# Shaping an antibody interface on a VOC domain protein

The target is a VOC domain-containing protein from Vibrionaceae: MKDITTTWQFDHLSVFSREEDETLLKLATVLGLHQGKRPAFPFPGRWFYQGKDALLHVVDVEDEAQVKLNHVAFRSEIPANRLMAKLDAAGFDFTLARVPEEGVVQVFLAVGTLLIELDVPDTDMPEDIPVVRSANQLKH

The starting binder is an antibody Fv: VH: EVQLVESGGGLVQPGGSLRLSCAASGFSLFFFLTTWVRQAPGKGLEWVSYILLEGRFTYYADSVKGRFTISRDNSKNTLYLQMNSLRAEDTAVYYCARAPPYSPSGELDVWGQGTLVTVSS VL: DIQMTQSPSSLSASVGDRVTITCQASQDIGSRLNWYQQKPGKAPKLLIYDASRLQTGVPSRFSGSGSGTDFTFTISSLQPEDIATYYCQQIDEGSMTFGQGTKVEIK

The predicted pose of the binder on its target:
């Protein structure tokens, strides 16, 4: 059995922003980020890249809210089934989404008000793994 | 277990109003796209409306736009459909359903059993 | 709006037969297509998502394929409990569309 080293890397920051927000666009320019390709989601947004890495994911909102954090994402080479087992054993509730074209499973969970996305390879998983929560529901 | 349960259906006159509820148990609506889908007697499935991402996005089928309002109450873990200016063609079983929030395909993996709305004089 | 054209509208087949249903989108939707089974008096049930992925708990005789505009749903060996109406469905930003449905009966 191969023992995969647990290494987590920052993947991206996601924010809610109006499409015309000048401050966010200026910051993206200062950081050398460029808008690029984004998967077709059932909600509008833009992805900003440094090289091949989409570091800033913007969800375009129409309300007058200021730029607001949506979630922070990390990635690892831990197989998705192992990550889910560890989260379940630790008592976390989580939600899955599979991204077939990327070979990735996204795992979403909350730490207080902070939403976390964990991206792991879609390997060693059953062909038809469902989007499920752990046995534990949100408590308290 | 994971469930969606609709309520609030009934008989209403044309031009009337009705509010449907969809109570979720076993999971938090906060993380999901949630939707209303209706089915007129002997007909196919017709999408009505969906809401996602903390309620920041709401979308409606053209046939109900301006008359129906979708909303959610996170504290009650409940999805709503406010139906105004009801017409005979709105007569249907109304289902609520959910999809994962960040799945591009929007698969509706959990459905309620439906509530009947009848619009008749 | 994206139109979904499903065919046939109905079919009758024997137990053990291979059954094929098609769905055509009016625009390229990639692999973003789902298939549902609805038995009389019941809510729809997800069978296949993202064109070809089997939902948990769904028998392996159900399968899907296709991308772009043309999609196929297959029951490899029809069983008596498969009597139902089958629907394809897509979602895009701001709208969701179902096919007209295909009623499957046992002969």
């Amino acid at each position: 059995m191969k023992d995969i080293t647990t290494t987590w890397q920052f993947d991206h920051l996601s924010v809610f922003s109006r499409e015309e927000d000048e401050t966010l666009l200026k910051l993206a320019t200062v950081l050398g980020l460029h808008q690029g390709k984004r998967p077709a989601f059932p909600f509008p947004g833009r992805w900003f890249y440094q090289g091949k890495d989409a570091l800033l994911h913007v969800v375009d909102v129409e309300d007058e809210a200021q730029v607001k954090l949506n979630h922070v994402a990390f990635r690892s080479e831990i197989p998705a089934n192992r990550l889910m087992a560890k989260l379940d054993a630790a008592g976390f509730d989580f939600t899955l989404a599979r991204v077939p074209e990327e070979g990735v499973v996204q795992v979403f969970l909350a730490v207080g008000t902070l939403l976390i996305e964990l991206d792991v390879p879609d390997t060693d998983m059953p062909e038809d793994i469902p989007v499920v929560r752990s046995a534990n529901q949100l408590k308290h | 277990e994971v469930q969606l349960v609709e309520s609030g259906g009934g008989l209403v006159q044309p031009g009337g109003s009705l509010r449907l509820s969809c109570a979720a148990s076993g999971f938090s609506l906060f993380f999901f796209l949630t939707t209303w889908v209706r089915q007129a007697p002997g007909k196919g499935l017709e999408w009505v409306s969906y809401i996602l991402l903390e309620g920041r996005f709401t979308y409606y089928a053209d046939s109900v736009k301006g008359r129906f309002t979708i909303s959610r109450d996170n504290s009650k873990n409940t999805l709503y459909l406010q139906m105004n200016s009801l017409r005979a063609e709105d007569t249907a079983v109304y289902y609520c359903a959910r999809a994962p929030p960040y799945s591009p395909s929007g698969e509706l993996d959990v459905w309620g059993q439906g509530t009947l709305v009848t619009v008749s004089s | 709006d994206i139109q979904m054209t499903q065919s046939p509208s109905s079919l009758s087949a024997s137990v053990g037969d291979r059954v094929t249903i098609t769905c055509q989108a009016s625009q390229d939707i990639g692999s973003r297509l789902n298939w549902y089974q609805q038995k009389p008096g019941k809510a729809p049930k997800l069978l296949i998502y993202d064109a070809s992925r089997l939902q948990t708990g769904v028998p392996s005789r159900f399968s899907g394929s296709g991308s772009g505009t043309d999609f196929t749903f297959t029951i490899s060996s029809l069983q008596p409990e498969d009597i139902a109406t089958y629907y394809c469905q897509q979602i895009d930003e701001g709208s969701m569309t179902f096919g007209q449905g295909t009623k499957v009966e046992i002969k």

The site combines a target loop, running from Pro39 to Pro44, with strands bearing His71, Thr95 and Phe108 and a short helical turn at Pro100 and Glu101. Numbering is sequential along each chain and follows no antibody scheme. Binder residues are marked heavy or light, and all others belong to the target.

Structures and outcomes alike are computed, with every effect resting on how a structure prediction model scores the interface. Each mutant is compared with the parent, meaning the best design so far.

## The CDR1 loops and heavy CDR3

Swapping heavy phenylalanine 31 to aspartate along with light arginine 32 to isoleucine gives a predicted loss. The phenylalanine rests against Leu115, whereas the aspartate only grazes Thr95. Light residue 32 keeps its contact with Ala40, but light Glu93 loses Pro42. Replacing a nonpolar contact with a charge may be the cost, though the swaps are not tested separately.

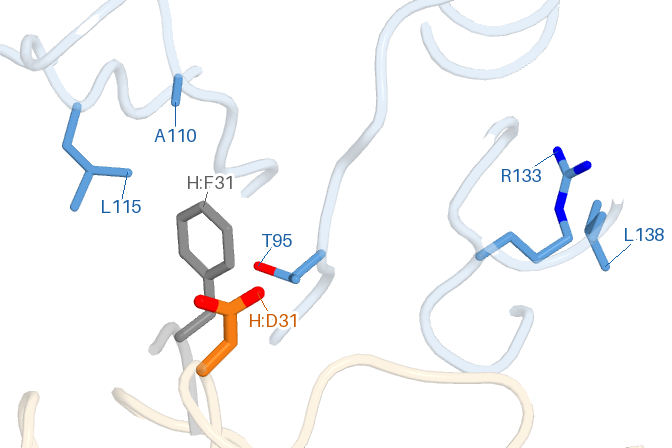
Heavy phenylalanine 31 to aspartate near Thr95 and Leu115, with the old side chain gray, the new one orange and target residues blue. The close-ups each come from a single predicted structure, whose polar contacts are dashed; the text goes by what most predictions agree on, which may be fewer bonds.

Heavy proline 101 to valine yields a predicted gain and becomes the parent. The proline has no steady target contact, while the valine brushes Phe41 and Phe43. The pose shifts, and light Arg53 picks up target Glu101. With so little direct contact, part of the benefit may come from freeing the backbone of proline's constraint.

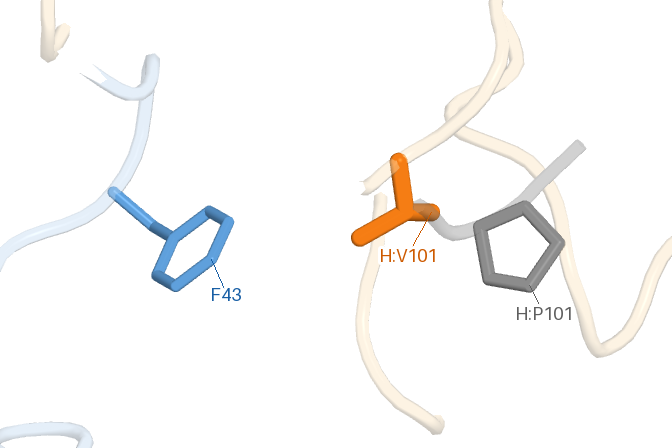
Heavy proline 101 to valine beside Phe43.

The mutant pairing heavy tyrosine 102 to valine with light glycine 94 to valine is far inferior by the score. In the parent, the tyrosine lies against Phe43, His71 and Phe108 and hydrogen-bonds to Asn70 and His71, while the glycine just reaches Pro42. The mutant cannot be placed with confidence. Valine lacks the tyrosine's reach and hydroxyl, but replacing a flexible glycine could also hurt.

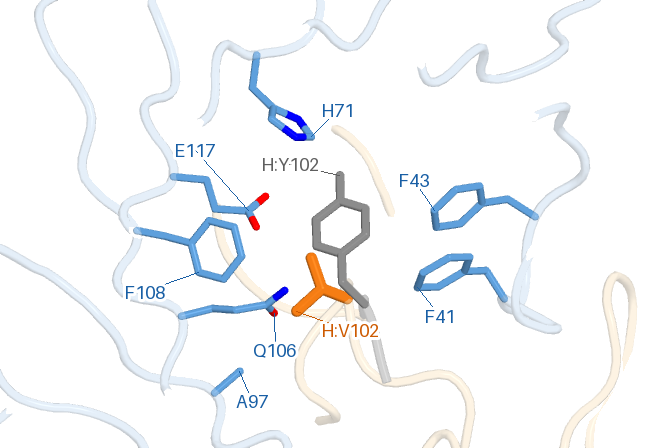
Heavy tyrosine 102 to valine among Phe43, His71 and Phe108.

## Heavy CDR2 and the Phe43 loop

Heavy phenylalanine 57 to methionine brings a predicted loss. The ring spans Phe43, Pro44, Val59 and Val61, and methionine holds all of these except Val59. The pose moves, and light Glu93 leaves Pro42. A broad, rigid ring probably covers this nonpolar patch better than a slim, flexible chain.

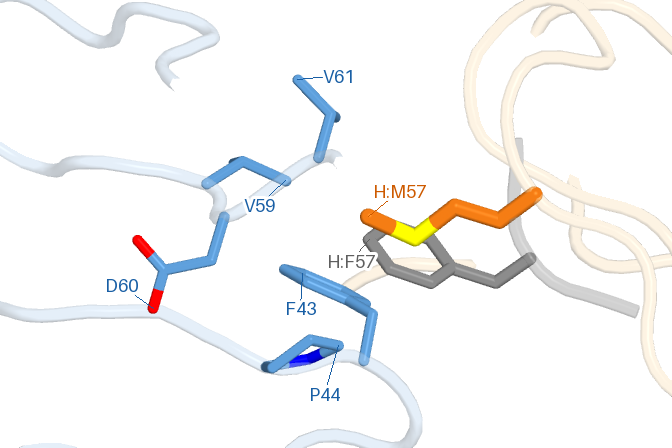
Heavy phenylalanine 57 to methionine near Phe43, Pro44, Val59 and Val61.

A large predicted loss follows from heavy leucine 52 to phenylalanine. Both side chains meet Phe43, but the binder shifts, breaking the hydrogen bond from heavy Tyr50 to the Pro42 backbone and separating light Arg53 from target Glu101. The larger ring appears to keep its own contact at the expense of others.

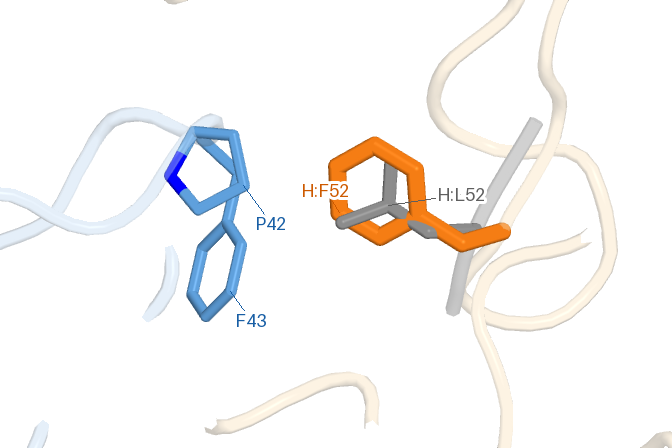
Heavy leucine 52 to phenylalanine beside Pro42 and Phe43.

## Heavy CDR1, heavy CDR3 and their partners across the strands

Heavy glycine 26 to serine leaves the score about level, so the parent stays. Glycine makes no lasting contact, and serine only skims Ser134. The pose shifts, costing heavy Tyr102 its bond to His71 and light Arg53 its contact with target Glu101. The contacts do not explain why these losses matter so little.

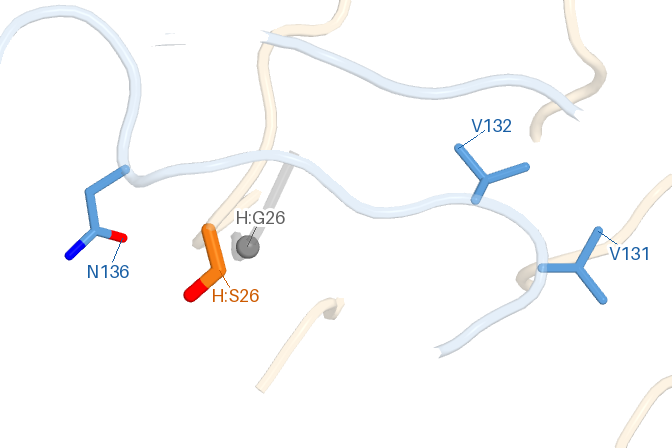
Heavy glycine 26 to serine near Val131, Val132 and Asn136.

Combining heavy serine 28 to threonine with heavy leucine 52 to phenylalanine produces a large predicted loss. The parent's serine lightly touches Thr95 and its leucine meets Phe43, but the mutant has no reliable pose. The phenylalanine swap is already damaging alone, so it is the likely cause, and threonine does not rescue it.

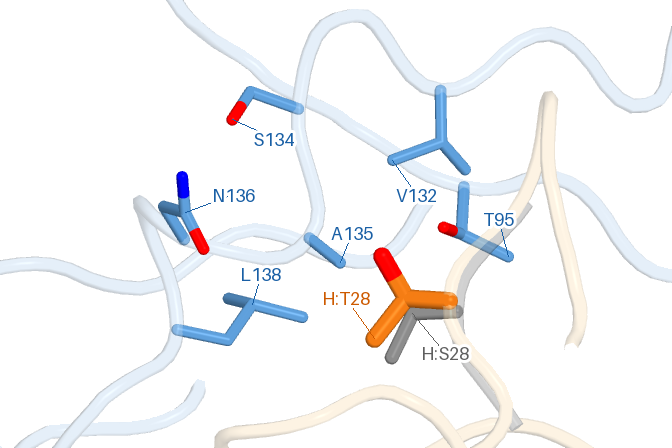
Heavy serine 28 to threonine near Thr95 and Ser134.

With heavy tyrosine 102 to asparagine and light arginine 53 to lysine, the mutant is much inferior by the score. In a shifted pose, asparagine keeps Phe108 but gives up Phe43 and the bonds to Asn70 and His71. Lysine loses the arginine's contact with target Glu101. A small amide seems a poor substitute for the ring, although either swap may contribute.

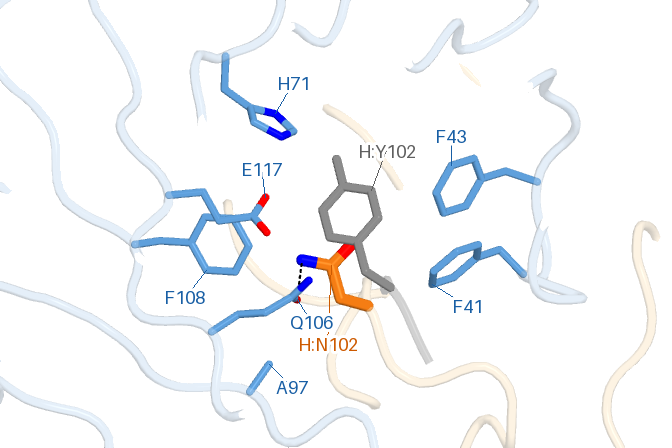
Heavy tyrosine 102 to asparagine among Phe43, His71 and Phe108.

Heavy serine 28 to asparagine is predicted to be about neutral and is not kept. A glancing contact with Thr95 becomes a fuller one, and heavy Phe32 reaches Ala97 as the pose adjusts. Extra contact does not necessarily improve a design.

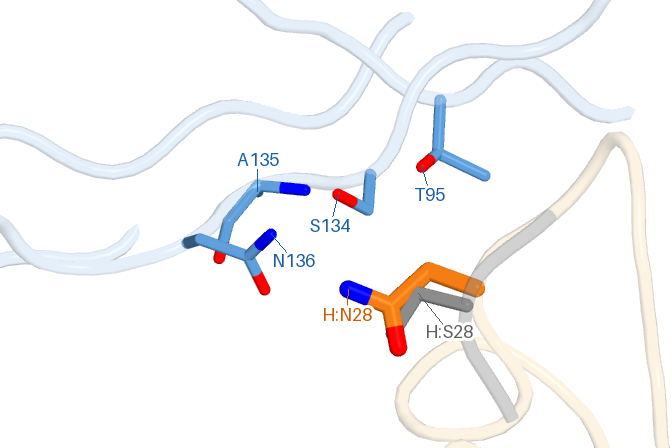
Heavy serine 28 to asparagine near Thr95 and Ser134.

The score also holds roughly steady for heavy phenylalanine 32 to tyrosine, and the parent stands. Either ring sits on Thr95. As the binder moves, the heavy Ser103 and light Tyr49 residues gain hydrogen bonds to Arg98, and heavy Pro104 meets Val99. Heavy Tyr102 loses its His71 bond and light Arg53 leaves target Glu101, so the changes may cancel.

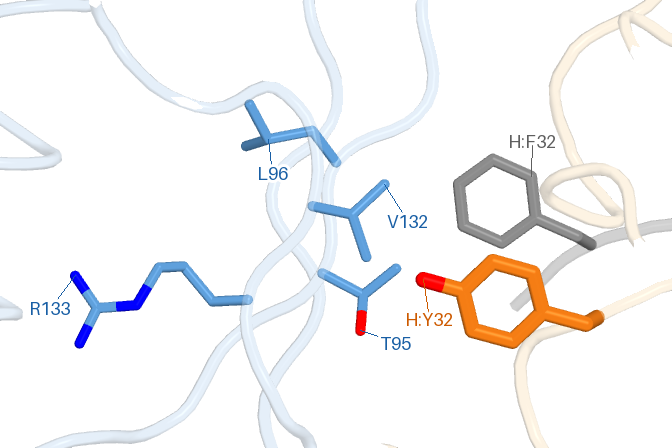
Heavy phenylalanine 32 to tyrosine near Thr95 and Leu96.

Heavy phenylalanine 31 to tyrosine is superior by the score and is carried forward. The phenylalanine, which in this parent lies on Phe108, gives way to a ring touching both Phe108 and Thr95. Heavy Phe32 also gains Ala97. Tyrosine plausibly suits this mixed surface because it preserves aromatic packing while adding a polar tip.

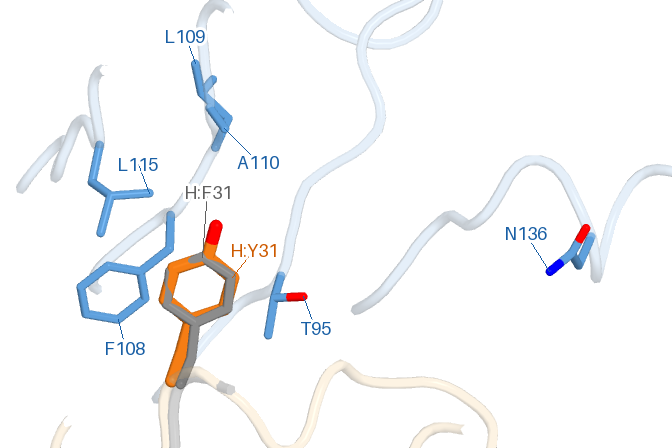
Heavy phenylalanine 31 to tyrosine near Thr95, Phe108 and Leu115.

Heavy tyrosine 102 to glutamine, together with light tyrosine 49 to valine, gives a large predicted loss. Glutamine retains only Phe108, and valine drops the light tyrosine's contacts with target Pro100 and Glu101. Heavy Phe32 leaves Ala97, and new contacts from heavy Arg56 to Val61 and Glu64 and from light Thr56 to Asp128 do not compensate. Every replacement of heavy Tyr102 fares badly, which suggests it is an anchor, but each comes with a second swap.

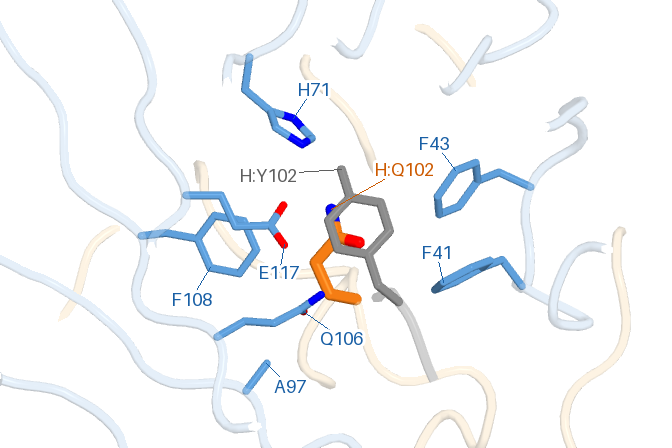
Heavy tyrosine 102 to glutamine among Phe43, His71 and Phe108.

## The helical turn and the nonpolar contacts

Heavy glutamate 107 to glutamine makes no clear predicted difference and is set aside. The glutamate sits near the like charge of target Glu101. Glutamine removes that pairing and brushes Arg98 and target Pro100 and Glu101, while heavy Ser105 gains a backbone hydrogen bond to that same glutamate. The repulsion is probably mild.

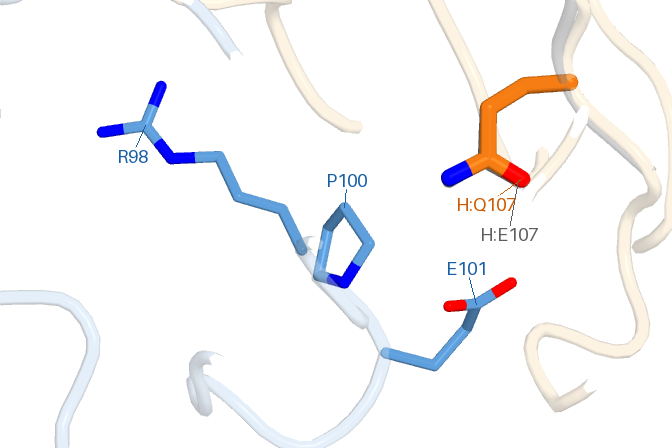
Heavy glutamate 107 to glutamine near target Arg98, Pro100 and Glu101.

Heavy phenylalanine 57 to serine is far inferior by the score. Of the patch under the ring, serine only skims Val61. The binder shifts, and heavy Tyr31 gains Leu109, Leu115 and a bond to the Ala110 backbone. However, heavy Phe32 loses Ala97, heavy Val101 loses Phe43 and heavy Pro104 loses Pro39. Serine fares worse than methionine did against its parent, consistent with a need for nonpolar bulk.

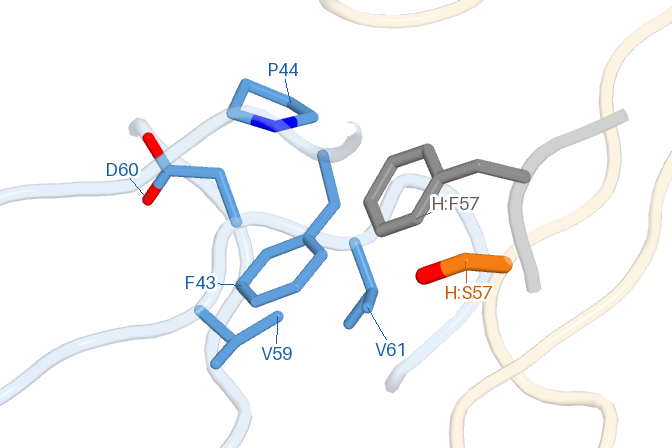
Heavy phenylalanine 57 to serine near Phe43, Pro44, Val59 and Val61.

Light tyrosine 49 to asparagine plus light arginine 53 to isoleucine delivers a predicted gain, making this mutant the parent. At framework position 49, packing against target Pro100 and Glu101 is exchanged for a hydrogen bond to the glutamate. Isoleucine covers both residues, where arginine meets only the glutamate. The pair seems to share the polar and nonpolar work, and neither swap can be credited alone.

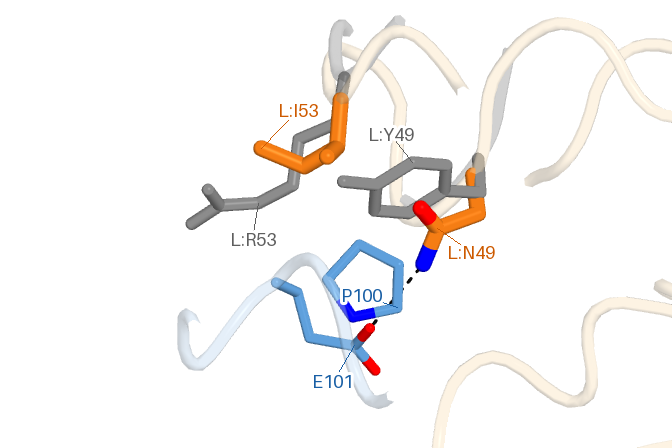
Light tyrosine 49 to asparagine and light arginine 53 to isoleucine beside target Pro100 and Glu101.

Heavy proline 100 to leucine causes a large predicted loss. Proline rests on Ala97, and leucine adds Thr95 and Val131 as the pose shifts. Other new contacts reach Leu115, Val132 and Asp128. Yet heavy Phe32 leaves Ala97, heavy Arg56 loses its salt bridge to Asp63, and heavy Ser103 loses its bond to target Glu101. The compact, rigid proline may hold the loop where those interactions can form.

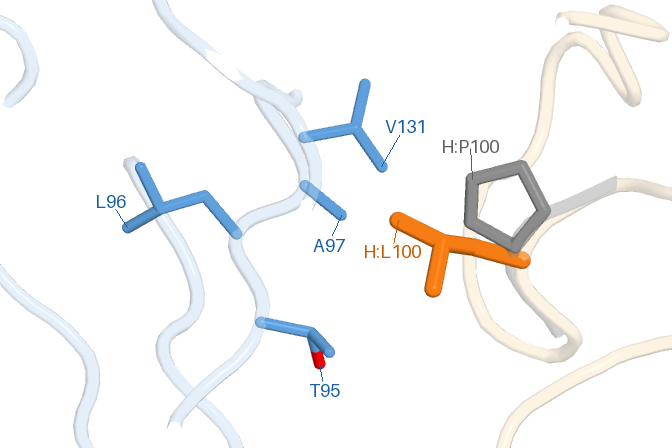
Heavy proline 100 to leucine near Thr95, Ala97 and Val131, with the old binder laid onto the new pose.

For heavy leucine 52 to glutamate, the predicted loss is large. Leucine lies against Phe43, while the glutamate mutant finds no dependable pose. A charge probably sits poorly against this ring. Taken with the phenylalanine result, this suggests that both size and nonpolar character matter here.

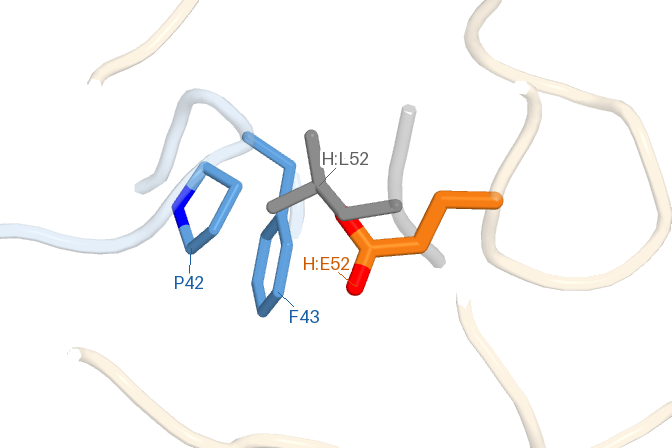
Heavy leucine 52 to glutamate beside Pro42 and Phe43.

## The assembled interface

The best design carries heavy proline 101 to valine, heavy phenylalanine 31 to tyrosine, light tyrosine 49 to asparagine and light arginine 53 to isoleucine. It is far superior to the start by the score, and its predicted interface is confident.

Its sequences are: VH: EVQLVESGGGLVQPGGSLRLSCAASGFSLFYFLTTWVRQAPGKGLEWVSYILLEGRFTYYADSVKGRFTISRDNSKNTLYLQMNSLRAEDTAVYYCARAPVYSPSGELDVWGQGTLVTVSS VL: DIQMTQSPSSLSASVGDRVTITCQASQDIGSRLNWYQQKPGKAPKLLINDASILQTGVPSRFSGSGSGTDFTFTISSLQPEDIATYYCQQIDEGSMTFGQGTKVEIK

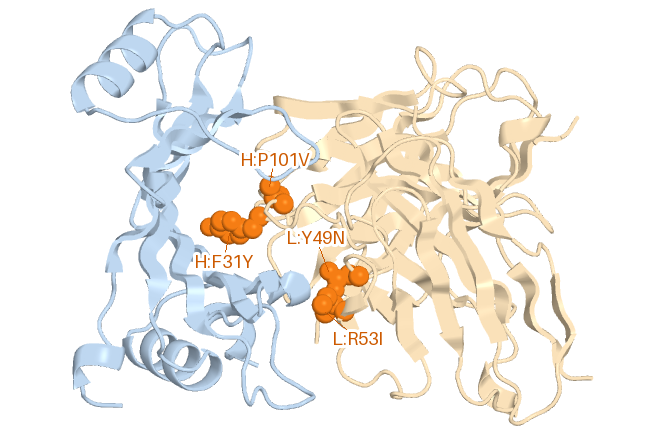
The whole final complex, with the target pale blue, the binder pale orange and side chains that differ from the start as orange spheres.

The predictions favor nonpolar coverage of target Phe43 and its neighbors, using a leucine at heavy 52, a broad ring at heavy 57 and valine over proline at heavy 101. On the strands, they favor tyrosine at heavy 31 and a retained proline at heavy 100. They also point to keeping heavy Tyr102, which combines packing with hydrogen bonds to Asn70 and His71. At target Pro100 and Glu101, they favor a polar amide at light 49 paired with a branched nonpolar side chain at light 53.

The swaps to avoid, on these predictions, add charge or bulk at heavy 52, shrink heavy 57 or 102, or put leucine at heavy 100. The changes tried at heavy 26, 28, 32 and 107 offer little on their own, and new contacts are a poor guide when making them displaces the rest of the interface.